Engineer: What is the target, and where does the binder sit on it?

Analyst: It is an exopolyphosphatase from Enterobacteriaceae, possibly just one domain. The site spans several strands, a neighbouring helix and nearby loops. All the structures and binding outcomes here come from computation, not measurement.

Engineer: The target sequence is: MPIHDKSPRPQEFAAVDLGSNSFHMVIARVVDGAMQIIGRLKQRVHLADGLGPDNMLSEEAMTRGLNCLSLFAERLQGFSPASVCIVGTHTLRQALNATDFLKRAEKVIPYPIEIISGNEEARLIFMGVEHTQPEKRSQTGY

The starting design, a 64-residue minibinder with two helices, is: MKKEEKRKEKIKRIKRKLKRFLLFVIFAMDRLDDNGGGNEEYIREIIRFATKMLKEIIKALEEL

Structure prediction before any mutation:
Amino acid sequence: MPIHDKSPRPQEFAAVDLGSNSFHMVIARVVDGAMQIIGRLKQRVHLADGLGPDNMLSEEAMTRGLNCLSLFAERLQGFSPASVCIVGTHTLRQALNATDFLKRAEKVIPYPIEIISGNEEARLIFMGVEHTQPEKRSQTGY
Amino acid sequence: MKKEEKRKEKIKRIKRKLKRFLLFVIFAMDRLDDNGGGNEEYIREIIRFATKMLKEIIKALEEL
Repeated sequence: MPIHDKSPRPQEFAAVDLGSNSFHMVIARVVDGAMQIIGRLKQRVHLADGLGPDNMLSEEAMTRGLNCLSLFAERLQGFSPASVCIVGTHTLRQALNATDFLKRAEKVIPYPIEIISGNEEARLIFMGVEHTQPEKRSQTGY
Repeated sequence: MKKEEKRKEKIKRIKRKLKRFLLFVIFAMDRLDDNGGGNEEYIREIIRFATKMLKEIIKALEEL
């Protein structure tokens, strides 16, 4: 009988960025109205190093990525799909065989992977910069 | 039927909000400064803004 389940509702969320140099996962939870970072895994997969002049990811690069995703999947056991967001960025946007990588990834990590646009990525980066910079005053106050 | 459609639309909005929250967090954390000194203030601001986004998501979940 599963009486040891003390998770009354999902309080943990995970975000994964499948980036050009590193795959990065952050796990956060909300306690009493505040977010806490409770886990962080980053692996230098160097996915872009495997992108040839033909815009094809090499088998070696795919294997490095899939191995990293396997480690992430182990940490994400028990997370509902609603609590996990995995995105691919620049290198996966450029790779002509990205769909082959994504199909293989489906067998390794049971969450959808979305390749986001460059515009969306830039907007997210700008939002982070805007809300975390130590600005003295607004440079465009007026 | 129409109740089902409204619930599906609310779920879709919540998924979109959750995606933006998670992407904000991961991309902000990618910008951590290795020099020390400044990372504590930066992390505090990430947490403050991300907590604001997360409160909107929790509120929407409670309305399902």

Does binding survive Phe21 to Glu with Phe24 to His intact?

Analyst: No, it is predicted to weaken. In the binder's first helix, Phe21 lies against target Phe13 and Met35, and Phe24 against Met127 and Gly128. The variant has no reliable bound structure. Polar groups probably suit these greasy patches poorly, though either substitution could be responsible.

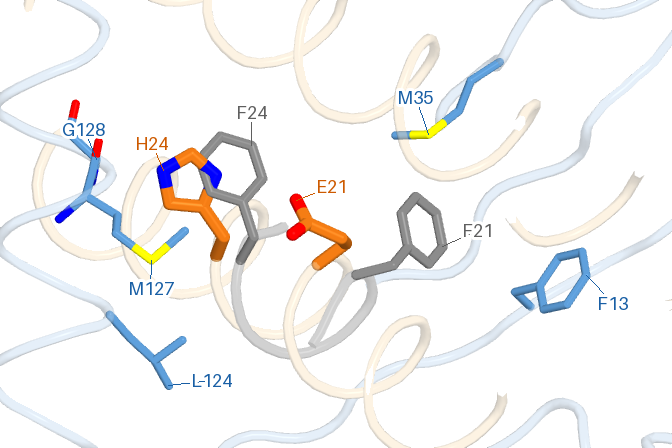
Phe21 to Glu and Phe24 to His near target Phe13, Met35, Met127 and Gly128, with old side chains gray, new ones orange and target residues blue. In every panel, a dashed line is a polar contact in that particular model; the text follows the consensus of the predictions, so the two can differ.

Engineer: What is the expected affinity change for Leu18 to Met with Asp30 to Met?

Analyst: A predicted decrease. Binder Leu18 touches target Phe13, while Asp30 hydrogen-bonds to target His24 close to the like-charged Asp17. Methionine would remove that repulsion but also forfeit the bond. The model cannot place this variant confidently, so the cause stays open.

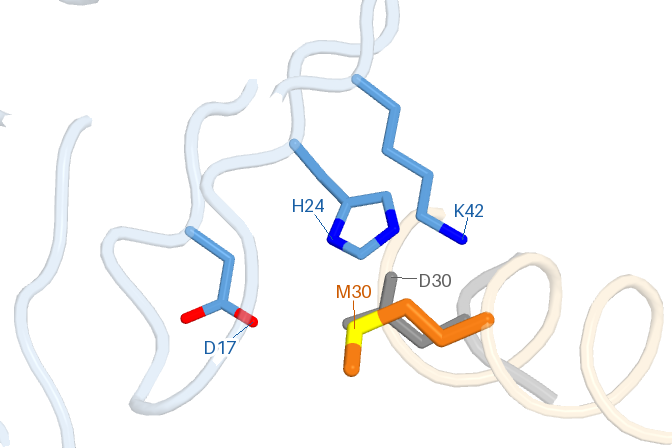
Asp30 to Met beside target Asp17, His24 and Lys42.

Engineer: Before I order Lys19 to Arg with Met29 to Phe, do they hurt binding?

Analyst: No, they are predicted to help, and this design becomes the running best. Binder Lys19 touches target Cys85 and forms a salt bridge with Glu114; arginine leaves Cys85 but bridges both Glu114 and Glu120. Phe29 keeps methionine's packing against target Val26 and Arg40 and adds Ile37, though a hydrogen bond to the Arg40 backbone goes. Broader charge pairing and a larger nonpolar surface could both contribute.

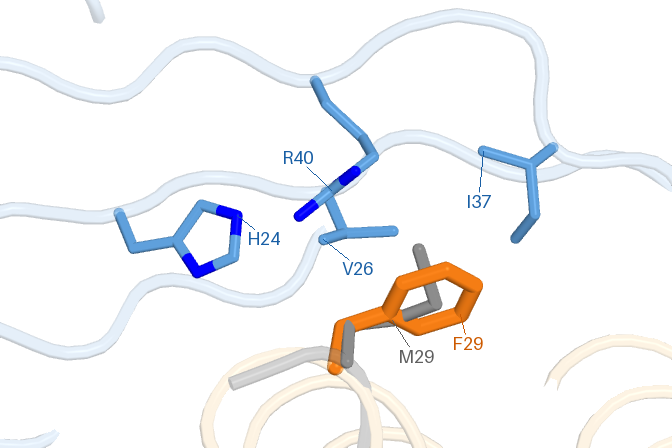
Met29 to Phe among target His24, Val26, Ile37 and Arg40.

Engineer: Identify the impact of Phe29 to Met with Phe49 to Ser.

Analyst: Predicted binding strength falls sharply. Binder Phe29 covers target Val26, Ile37 and Arg40, and Phe49, in the second helix, rests on target Met127 and His131. No trustworthy complex emerges without them. The starting design docks with Met29, so I suspect the small, polar serine, but it is not tested alone.

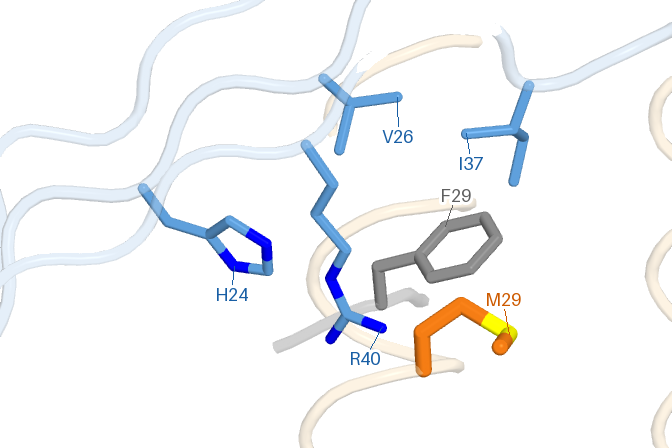
Phe29 to Met with target His24, Val26, Ile37 and Arg40.

Engineer: Does Glu45 to Arg leave the target bound more firmly than the running best does?

Analyst: Yes, more firmly in the model, so it is carried forward. In the binder's second helix, Glu45 touches only target Thr132. Arginine extends to Gln133 and Pro134, in the loop after the target's helix. Its reach probably helps, and a positive charge may sit better near target Glu135.

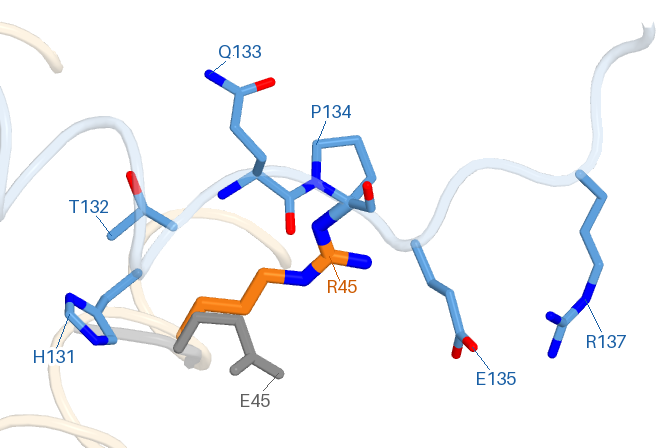
Glu45 to Arg beside target Thr132, Gln133, Pro134 and Glu135.

Engineer: Does binding come through Ile26 to Leu intact?

Analyst: No, it is predicted to weaken greatly. Binder Ile26 nestles on the target's strands, against Ala15, Val16, Asp17, His24, Met25 and Val26. Leucine loses Met25, and the binder's Phe27, Phe29 and Leu54 also shed contacts. The two side chains are the same size, so branching close to the backbone seems to matter for the fit.

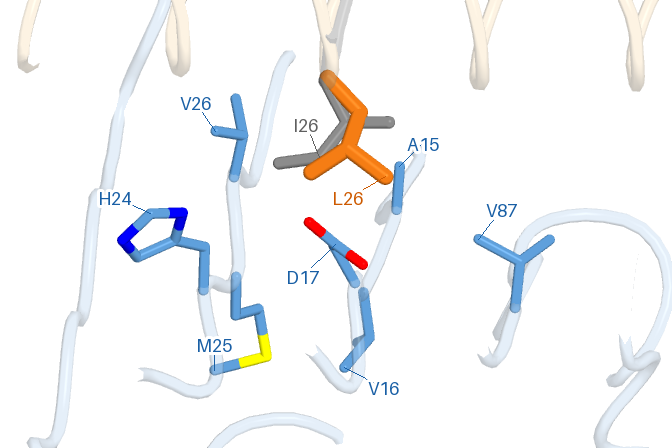
Ile26 to Leu over target Ala15, Asp17, His24, Met25 and Val26.

Engineer: What affinity change is expected for Thr51 to Val?

Analyst: A large computed decrease. Thr51, in the binder's second helix, touches target Ala34 and hydrogen-bonds to the backbone of Met35. The valine variant has no dependable docked structure. Valine has nearly threonine's shape but lacks the hydroxyl, which suggests the hydrogen bond matters.

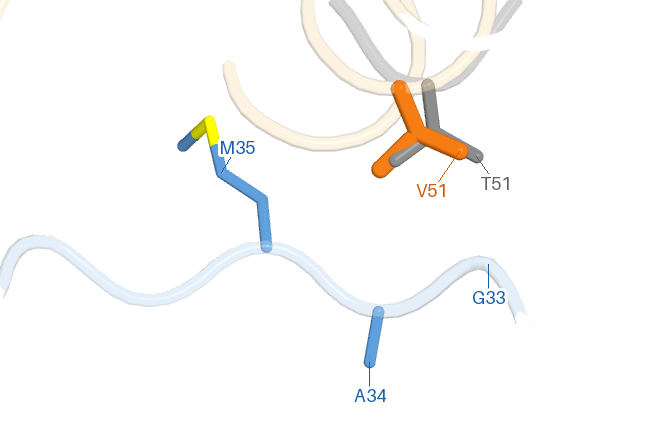
Thr51 to Val next to target Gly33, Ala34 and Met35.

Engineer: Before Leu32 to Asp with Arg45 to Phe goes on the order sheet, does the pair hurt binding?

Analyst: Yes, predicted binding suffers badly. Binder Leu32 only grazes target Arg40, and aspartate finds no lasting partner despite its opposite charge. Phe45 keeps target Thr132 and picks up His131, but gives up arginine's hold on Gln133 and Pro134. Losing the loop is a plausible cost, though Asp32 may share the blame.

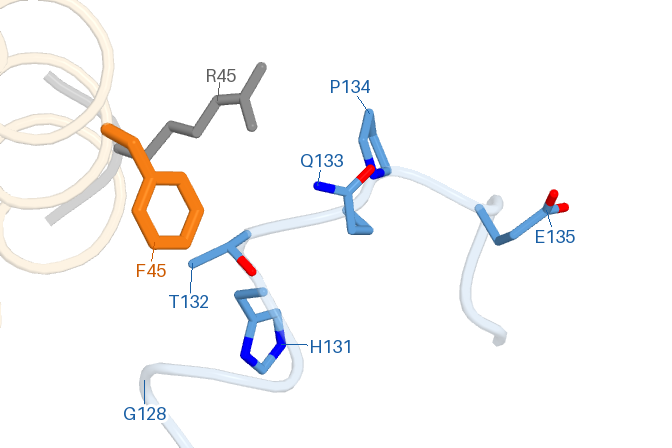
Arg45 to Phe near target His131, Thr132, Gln133 and Pro134.

Engineer: How do Ile26 to Val and Asp33 to Met affect binding strength?

Analyst: It decreases in the prediction. The shorter valine no longer reaches target Val16 or Met25. Binder Asp33 forms salt bridges with target Arg40 and Lys42, whereas methionine merely leans on Arg40, and binder Asp34 takes up Lys42. Poorer filling, lost charge pairing or both could account for it.

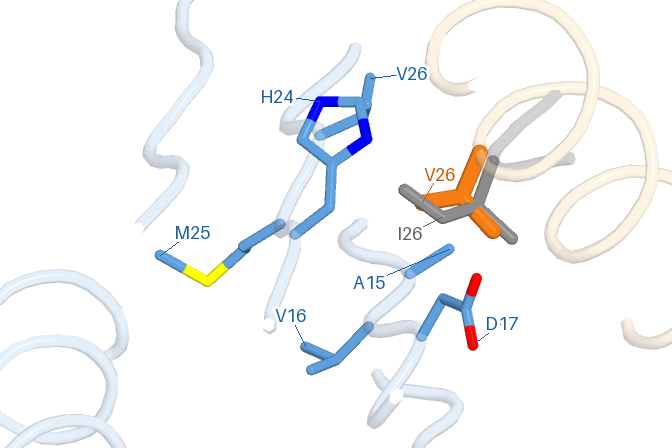
Ile26 to Val over target Ala15, Val16, Asp17, His24, Met25 and Val26.

Engineer: I'm curious whether Phe29 to Gln holds the target more firmly than the running best.

Analyst: No, far less firmly, according to the model, which finds no convincing placement. The binder's ring lies across target Val26, Ile37 and Arg40. A polar amide is probably a poor cover for that largely nonpolar surface, which accommodates both methionine and phenylalanine.

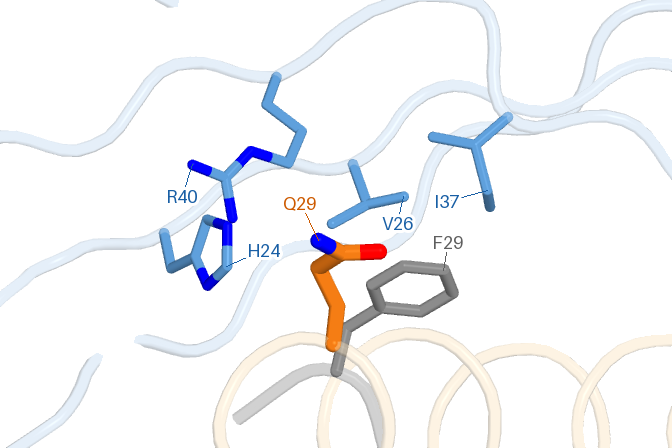
Phe29 to Gln facing target Val26, Ile37 and Arg40.

Engineer: Does binding survive Phe27 to Lys?

Analyst: No, it is predicted to weaken severely. Binder Phe27 packs among target Asp17, Val87, Thr89, Ile116, Glu121 and Leu124. Lysine forms salt bridges with both acids and touches Ile125, but abandons the rest. The bridges apparently cannot repay the lost packing and the cost of taking a charge out of water.

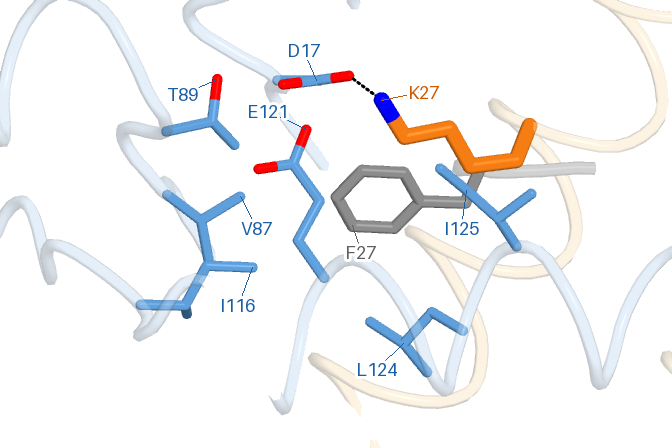
Phe27 to Lys among target Asp17, Val87, Ile116, Glu121 and Leu124.

Engineer: What is the expected affinity change for Met53 to His?

Analyst: A large predicted decrease. Met53, in the binder's second helix, just brushes target Met127, and histidine makes no stable contact. Binder Ile26 also slips off target Val16, but such small changes do not explain so large a drop.

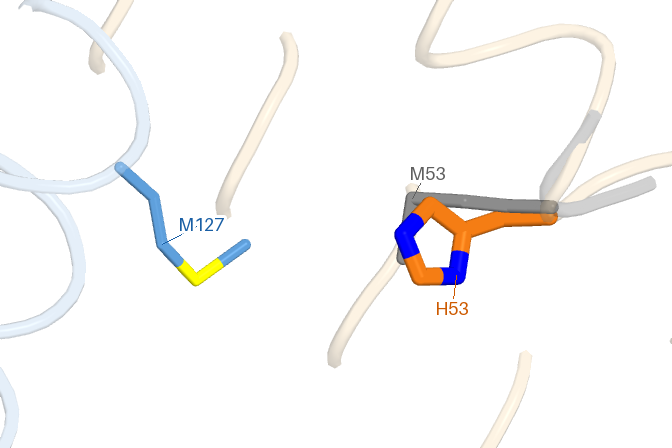
Met53 to His near target Met127.

Engineer: Before I order Leu32 to Met with Thr51 to Asn, do they hurt binding?

Analyst: No, the model says they help, and both enter the running best. Binder Met32 skims target Arg40 as leucine does. Asn51 preserves threonine's contact with target Ala34 and its hydrogen bond to the Met35 backbone, consistent with a need for a polar group there. The contacts do not explain the gain, and neither substitution can claim it alone.

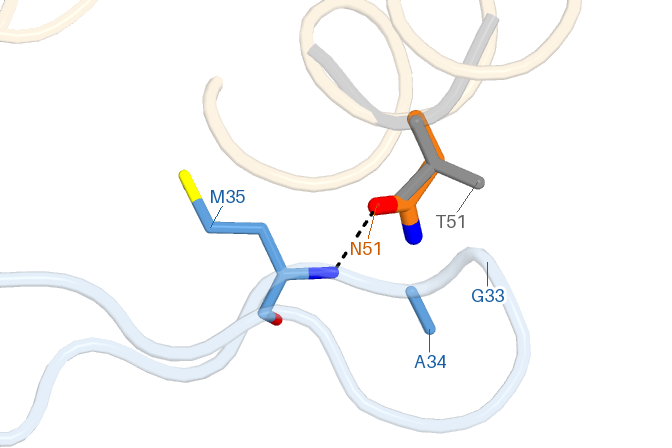
Thr51 to Asn beside target Gly33, Ala34 and Met35.

Engineer: Identify the impact of Ile43 to Asp with Phe49 to Glu.

Analyst: Computed binding strength drops steeply, and the docking becomes uncertain. Binder Ile43 has no regular target partner, though a charge there might unsettle the binder's own fold. Glu49 replaces the ring on target Met127 and His131. As with serine, a polar residue at 49 accompanies a large loss, but again alongside another substitution.

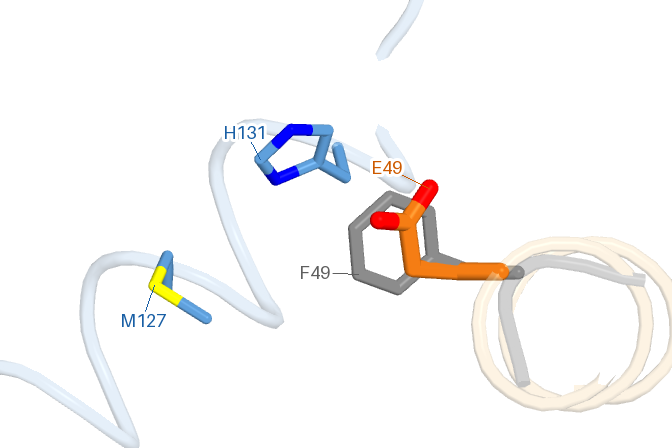
Phe49 to Glu against target Met127 and His131.

Engineer: With Met32 and Asn51 in place, does Ile26 to Leu bind more firmly than the running best?

Analyst: No, less firmly in the prediction, though the loss is milder than before. Leucine gains target Val16 but again loses Met25, and binder Phe29 again parts from target Val26. The repetition supports a preference for isoleucine's shape.

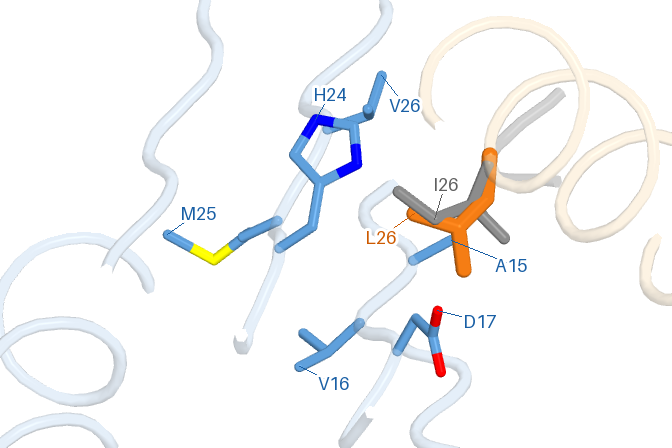
Ile26 to Leu against target Ala15, Val16, His24, Met25 and Val26.

Engineer: Does binding survive Lys8 to Arg with Leu18 to Ile?

Analyst: Yes, predicted binding is about the same, and the running best stands. Binder position 8 has no consistent target contact either way, and Ile18 touches target Phe13 as leucine does. Elsewhere, binder Tyr42 gains a hydrogen bond to target Thr132, Phe27 gains target Val87, and Arg48 loses its salt bridge to target Glu135; these may roughly cancel.

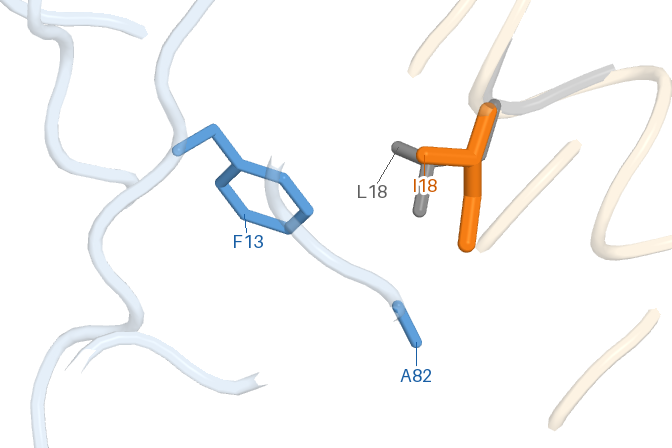
Leu18 to Ile near target Phe13 and Ala82.

Engineer: Which design is best overall?

Analyst: The one carrying Lys19 to Arg, Met29 to Phe, Leu32 to Met, Glu45 to Arg and Thr51 to Asn. It is predicted to bind far better than the starting design, with a confidently modelled interface. Its sequence is: MKKEEKRKEKIKRIKRKLRRFLLFVIFAFDRMDDNGGGNEEYIRRIIRFANKMLKEIIKALEEL

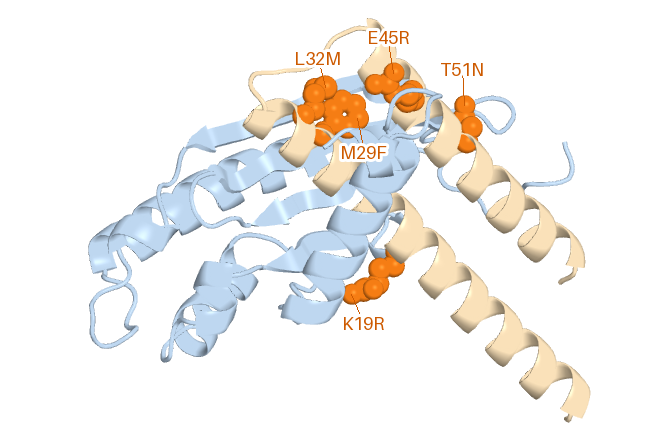
The final complex, with the target pale blue, the binder pale orange and side chains that differ from the start as orange spheres.

Engineer: What does this target want from a binder?

Analyst: The predictions favor a nonpolar core on the binder's first helix: Ile26 fitted to the target's strands, Phe27 between strands and helix, and Phe29 over target Val26 and Ile37. They also support keeping the binder's Phe21, Phe24 and Phe49, although that evidence comes from paired substitutions.

Around the core, they favor polar partners: binder Arg19 for target Glu114 and Glu120, Asp33 for target Arg40 and Lys42, and Arg45 reaching the loop at target Gln133 and Pro134. Binder position 51 appears to need a hydrogen-bond donor for the target's Met35 backbone, as asparagine or threonine provides.

They disfavor polar or charged replacements for the interface rings, even when salt bridges form. They also warn against seemingly mild swaps, such as leucine at binder position 26 or valine at 51, and against histidine at 53, however little the methionine there touches the target.